Researcher: The target is actin-related protein 2/3 complex subunit 5 from Silurus, possibly just one domain of it: MTAFHVALKNPPIDSKNPAVKERAQALVLRVLTSFKSSDIEPAVKSLDKNGVDLLMKYIYRGFEKPSDNSSAILLQWHEKAFAVGGLGSIIRVLTARKSV

The starting minibinder is: SLEADLRILAMPAVKRRNLDAANRGIDSNEREKARLRKQAGKKGVKDRLRDADRIIAIFNFFIAIVEAN

Co-folded model of the target and the binder:
């Protein structure tokens, strides 16, 4: 839980360095993978709206890179994140000018 | 609000950008499926093919929403 909130606290949205963004993505993915399936929903519900939007940004970044072999865990997180953030969270992720 | 988000989505430039992003996601996963099919018989390939199809379905669902608005 603490690592989860820390990983989402300072996203590299303003960074121009791709390596920084990749390190942040890798860290978030490791944290997401560490959760049991039964713990995903409580973790998502612990987030505020900005946190859900940020989580969804990382999920969609991972969907666009399926060769990382993380699709199964990202799909589980997407289900719970969508239940909380709804269609609006997807719209905001895909329309955002600044990315993770 | 969802209503405000849908108004932004209805703007032609935003709609085009969203459709482009969703299609990129579909294309990436179609390429992953092609790679996986070359590895037929290896462990986990069926599950990874299924997961790629589920991600494609998510992007297609979003495209349907964009096109309905």
């Amino acid at each position: 839980m603490t690592a989860f909130h820390v990983a989402l606290k300072n996203p590299p949205i303003d960074s121009k360095n791709p390596a920084v963004k990749e390190r942040a993505q890798a860290l978030v993915l490791r944290v997401l993978t560490s959760f049991k399936s039964s713990d995903i929903e409580p973790a998502v519900k612990s987030l505020d709206k900005n946190g859900v939007d940020l989580l969804m940004k990382y999920i969609y970044r991972g969907f666009e890179k399926p060769s990382d072999n993380s699709s199964a865990i990202l799909l589980q997180w997407h289900e719970k994140a969508f239940a909380v953030g709804g269609l609006g969270s997807i719209i905001r992720v895909l329309t955002a000018r600044k990315s993770v | 609000s969802l209503e405000a988000d849908l108004r932004i989505l209805a703007m032609p430039a935003v709609k085009r950008r969203n459709l482009d992003a969703a299609n990129r996601g579909i294309d990436s996963n179609e390429r992953e499926k092609a790679r996986l099919r070359k590895q037929a018989g290896k462990k986990g390939v069926k599950d990874r093919l299924r997961d790629a199809d589920r991600i494609i379905a998510i992007f297609n669902f979003f495209i349907a929403i964009v096109e309905a608005n």

How does it sit?

Modeller: The structures are computed, not measured, and every change in binding reflects how a prediction model rates that variant's interface. The binder's first helix lies against target Leu87, Ile91 and Arg92. Its second reaches Leu94, Thr95 and the loop around Pro66. Its third covers a largely hydrophobic surface including Tyr60, Phe63, Leu75 and Leu87.

Researcher: What does Ala21Trp do in the second helix?

Modeller: Predicted affinity increases, and this candidate becomes the reference. Alanine makes no lasting contact, whereas tryptophan rests against target Tyr60, Glu64 and Leu94 and hydrogen bonds to Glu64. Its large ring probably fills unused space. The first helix also exchanges contacts, losing binder Asp5's salt bridge to target Arg92 but gaining Leu94 and Thr95.

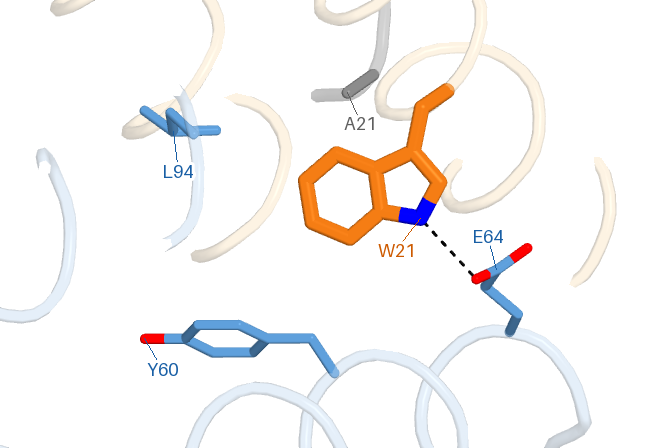
Ala21Trp beside target Tyr60, Glu64 and Leu94, with the old side chain gray, the new one orange and target residues blue. Only one of the repeated predictions is pictured each time, with dashes for its possible hydrogen bonds; the text goes by what most predictions agree on, which may be fewer bonds.

Researcher: How about Asn18His + Arg24Lys + Ile58Val?

Modeller: Predicted affinity is much lower. His18 hydrogen bonds to the target backbone at Ile91 instead of Leu94, Lys24 gives up a faint contact with Glu64, and the shorter Val58 trades Phe63 for Tyr60. Binder Arg17 also loses its bond to target Ala96. No single substitution can be blamed.

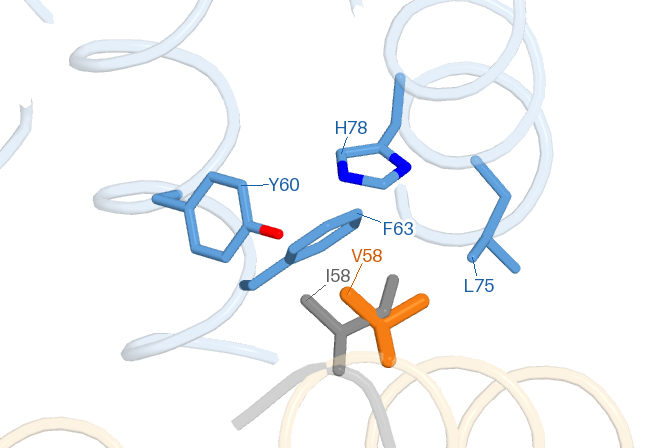
Ile58Val with target Tyr60, Phe63, Leu75 and His78.

Researcher: And Arg17Glu?

Modeller: It is predicted to diminish binding. In the reference, binder Arg17 hydrogen bonds to the backbone of target Leu94 and Ala96, where a helix ends. Glutamate makes no lasting contact, probably because it cannot donate hydrogen bonds to backbone carbonyls.

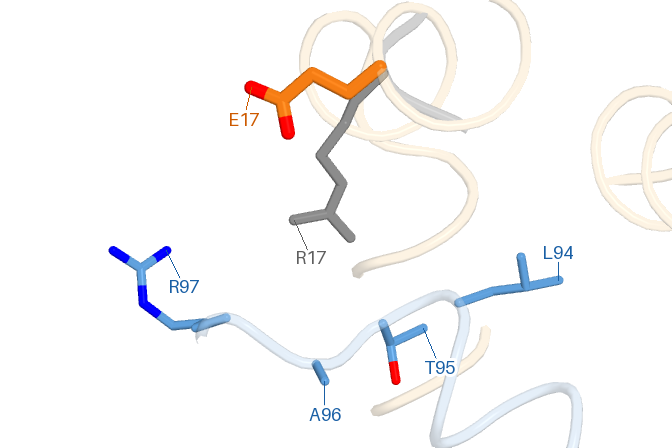
Arg17Glu near target Leu94, Thr95, Ala96 and Arg97.

Researcher: What happens with Asp5His + Ser28Asn + Asp51Leu?

Modeller: This candidate is expected to be a weaker binder. His5 sits more closely against target Ile91, Arg92 and Thr95, Asn28 keeps serine's bond to the Glu64 backbone, and Leu51 adds Ser71 to aspartate's contacts with Ala72 and Leu75. Binder Leu6 loses target Ile91, but the contacts offer no clear explanation.

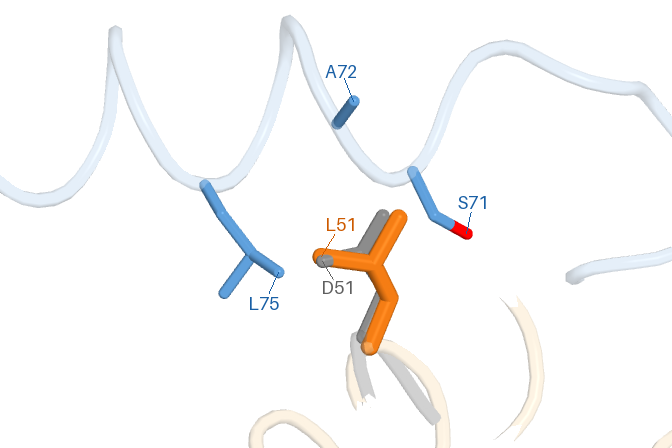
Asp51Leu with target Ser71, Ala72 and Leu75.

Researcher: What about Ser28Arg?

Modeller: It is predicted to be neutral, so the reference stays. Arginine preserves the hydrogen bond to the backbone of target Glu64 and adds a salt bridge to its side chain. Competition from water may leave that charge pair worth little.

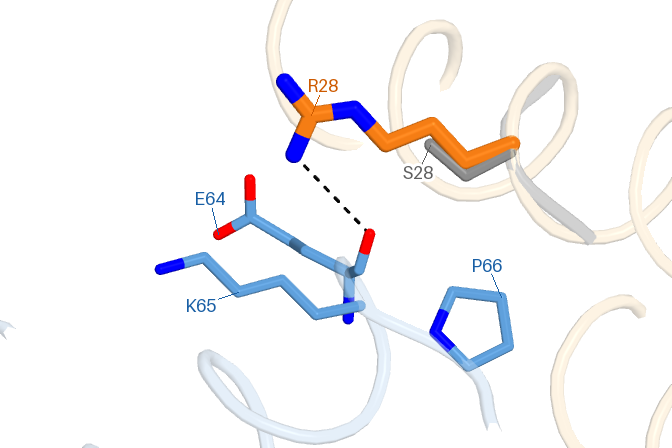
Ser28Arg beside target Glu64, Lys65 and Pro66.

Researcher: How does Ile65Trp fare in the third helix?

Modeller: Predicted affinity decreases sharply. Isoleucine only grazes target Leu87, Ile90 and Leu94. Tryptophan leans on Ile91 instead, while binder Leu6, Ile58 and Phe61 lose target Ile91, His78 and Leu87, respectively. The bulky ring seems to unsettle the surrounding packing.

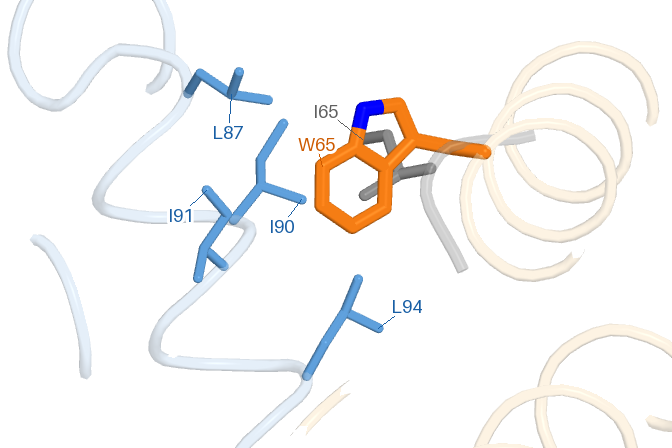
Ile65Trp among target Leu87, Ile90, Ile91 and Leu94.

Researcher: And Arg17Trp?

Modeller: Predicted affinity is lower. Like glutamate, tryptophan forfeits the bonds to the backbone of target Leu94 and Ala96 and finds no stable partner. Size evidently cannot replace arginine's flexible reach and hydrogen bond donors.

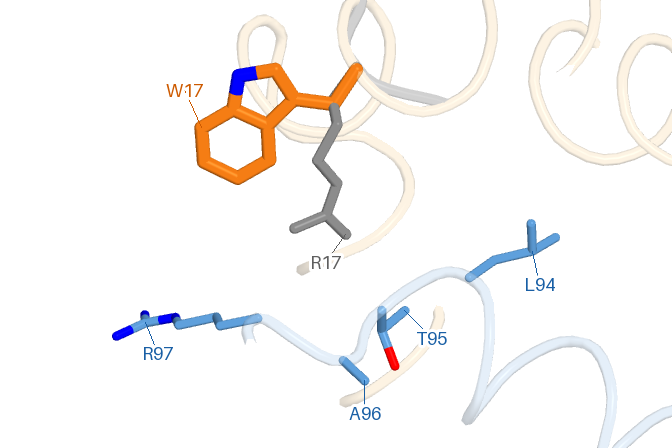
Arg17Trp near target Leu94, Thr95, Ala96 and Arg97.

Researcher: What comes of Leu6Ile + Leu9Ala + Val66Ser?

Modeller: The combination is predicted to be strongly deleterious. Ile6 still meets target Ile91, and Ser66, like valine, only brushes Leu94. Binder Leu9 lies against target Leu94 and Thr95, whereas alanine scarcely reaches Thr95. That lost hydrophobic cover is a plausible cause, though it is not isolated.

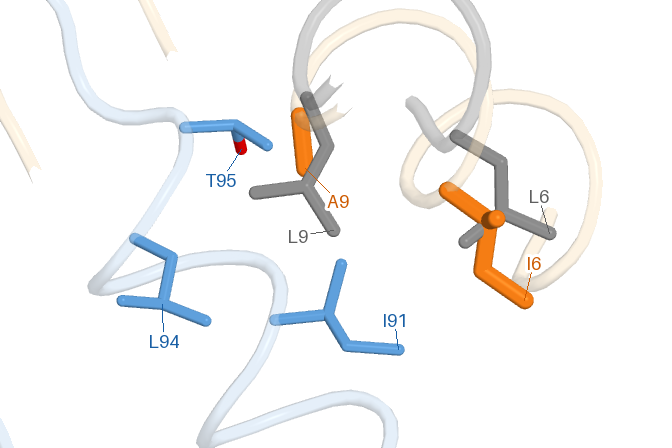
Leu9Ala and Leu6Ile with target Ile91, Leu94 and Thr95.

Researcher: What does Phe59Ile do?

Modeller: Predicted affinity decreases. Binder Phe59 rests against target Phe63, and the shorter, branched isoleucine makes no lasting contact. Binder Trp21 also loses target Leu94. A new salt bridge from binder Arg24 to target Glu64 apparently cannot make up for the aromatic packing.

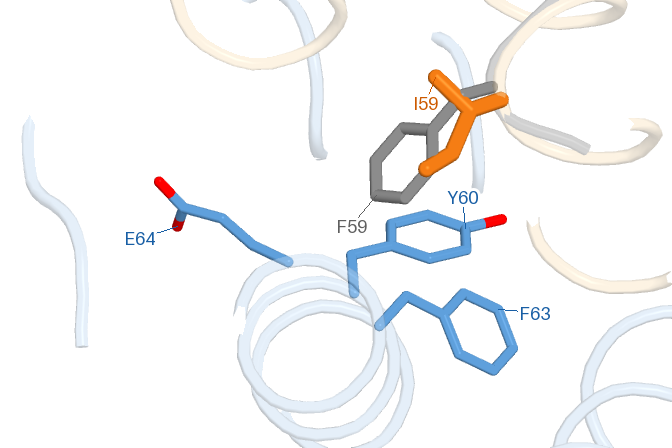
Phe59Ile beside target Tyr60, Phe63 and Glu64.

Researcher: How about Asp51Gly?

Modeller: A weaker binder is expected. Aspartate sits against target Ala72 and Leu75, while glycine hardly reaches Leu75. Removing the side chain probably leaves a gap, and glycine also tends to destabilize helices.

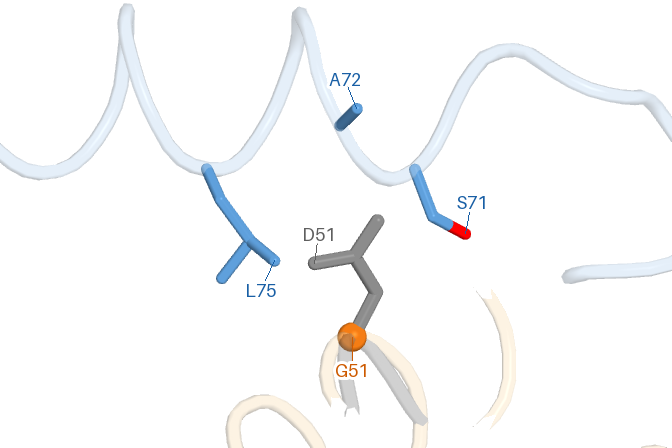
Asp51Gly with target Ser71, Ala72 and Leu75.

Researcher: And Asn18Lys?

Modeller: It is predicted to be deleterious. Lysine retains asparagine's packing and backbone hydrogen bond with target Leu94. However, binder Arg17 loses its backbone bonds and binder Leu9 slips off target Leu94, suggesting that the longer side chain disturbs its neighbours.

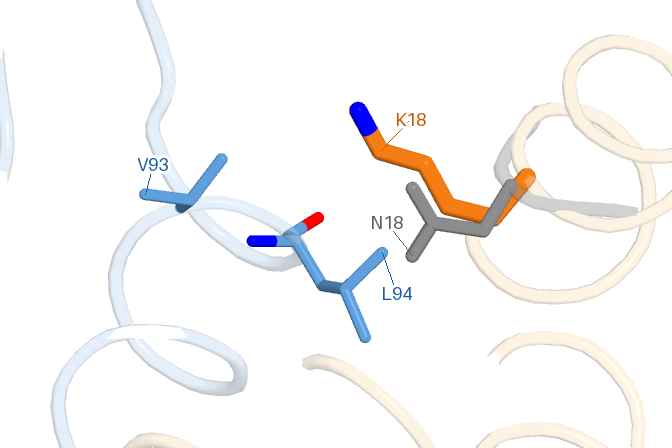
Asn18Lys beside target Val93 and Leu94.

Researcher: What about Arg17Ser + Arg48Phe + Ile58Met?

Modeller: Predicted affinity decreases greatly. Ser17 loses the backbone bonds and only skims target Arg97 and Lys98. Phe48 touches Asn69 without arginine's hydrogen bond, and Met58 adds Tyr60 to isoleucine's contacts. Losing Arg17 probably contributes, given the single substitutions there, but the others may matter too.

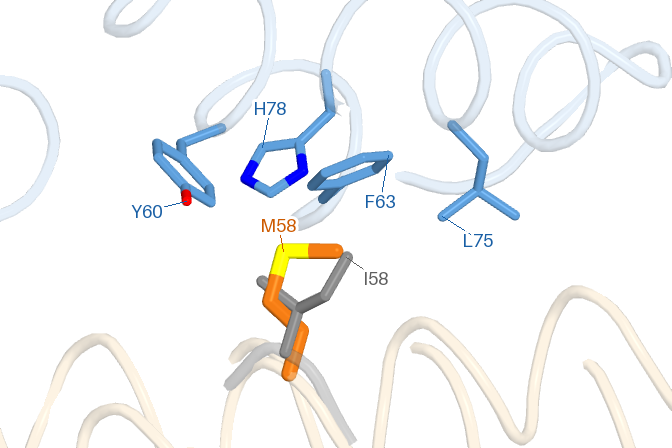
Ile58Met with target Tyr60, Phe63, Leu75 and His78.

Researcher: What happens with Phe62Thr?

Modeller: It is predicted to boost binding, and joins Trp21 in a new reference. Phenylalanine touches target Tyr60 and Ile90, while threonine keeps only Tyr60. Binder Ile58 gains target Tyr60, and binder Leu6 loses Ile91. A smaller residue may let the helix settle better, though the contacts alone do not establish that.

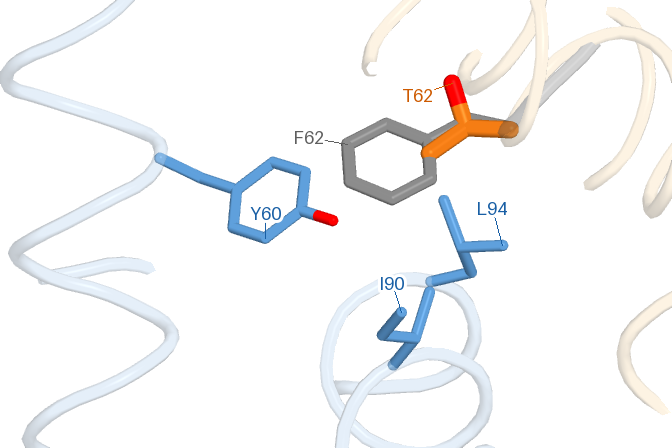
Phe62Thr with target Tyr60, Ile90 and Leu94.

Researcher: How does Arg17Tyr + Asn18Gln + Val66Gln compare with that reference?

Modeller: It is expected to be a far weaker binder. Gln18 preserves asparagine's interactions with target Leu94, and Gln66 is as peripheral as valine. Tyr17 loses arginine's bond to the Leu94 backbone and gains no firm contact. That fits the other replacements of Arg17, without clearing either glutamine.

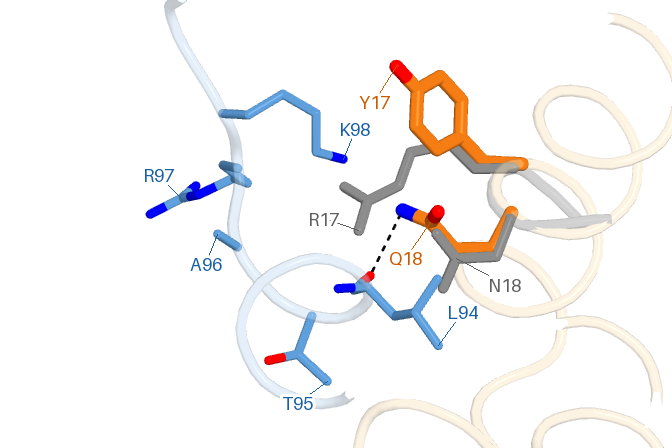
Asn18Gln and Arg17Tyr near target Leu94, Thr95, Ala96 and Arg97.

Researcher: And Phe61Tyr?

Modeller: Predicted affinity is essentially unchanged, so phenylalanine stays. Tyrosine keeps the contact with target Leu87 and adds Ile90. The shared ring presumably does the work, with the hydroxyl merely tolerated.

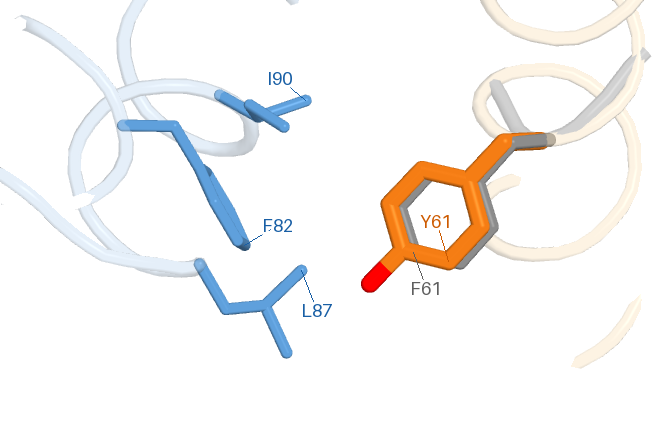
Phe61Tyr with target Phe82, Leu87 and Ile90.

Researcher: What does Ser28Arg + Asn29His + Glu32Tyr do?

Modeller: Predicted affinity is higher, and all three are carried forward. Arg28 keeps the bond to the backbone of target Glu64 and adds contact with Pro66. His29 stays against Pro66 but loses asparagine's bond to the Phe63 backbone. Tyr32 also stays against Pro66 and hydrogen bonds to Asp68. Rings suit proline's surface, and removing glutamate may ease repulsion from Asp68. Ser28Arg alone is predicted to be neutral on the earlier reference, so the others may matter more, but neither is isolated.

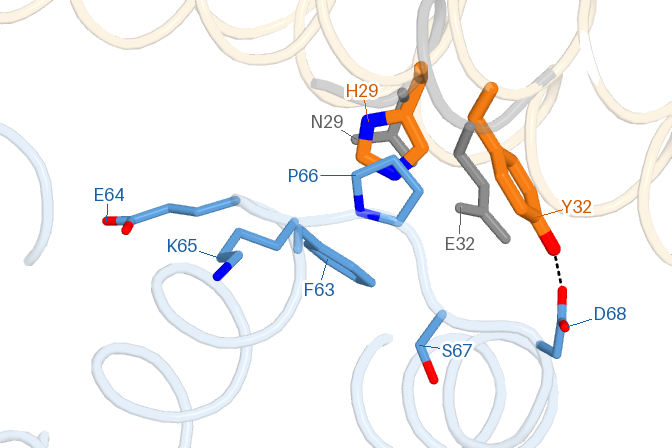
Asn29His and Glu32Tyr along target Phe63, Glu64, Pro66 and Asp68.

Researcher: Which design is best overall?

Modeller: The one carrying Ala21Trp + Ser28Arg + Asn29His + Glu32Tyr + Phe62Thr. Its predicted affinity is much higher than the starting design's, and its interface is modelled with confidence. Its sequence is: SLEADLRILAMPAVKRRNLDWANRGIDRHERYKARLRKQAGKKGVKDRLRDADRIIAIFNFTIAIVEAN

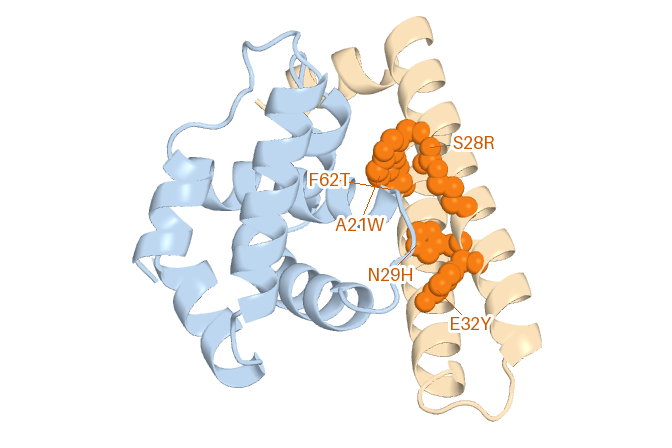
The whole final complex, with the target pale blue, the binder pale orange and side chains that differ from the start as orange spheres.

Researcher: So what does this target want from a binder?

Modeller: The predictions favor tryptophan at binder position 21, against target Tyr60 and Glu64, and phenylalanine at 59, against Phe63. At the helix end around target Leu94, they favor Arg17 and the compact Asn18 bonding to the backbone, probably helped by Leu9's hydrophobic cover. Arg28, His29 and Tyr32 together suit the target's Pro66 loop.

On the binder's third helix, fit appears to matter more than bulk. The predictions favor a small threonine at 62, isoleucine over tryptophan at 65 and aspartate over glycine at 51, and accept either phenylalanine or tyrosine at 61. Ile55 and Ile58 cover target Phe63, although neither is varied alone. Avoid replacing Arg17, putting lysine at 18 or removing the ring at 59, and do not assume that an extra contact or salt bridge means higher predicted affinity.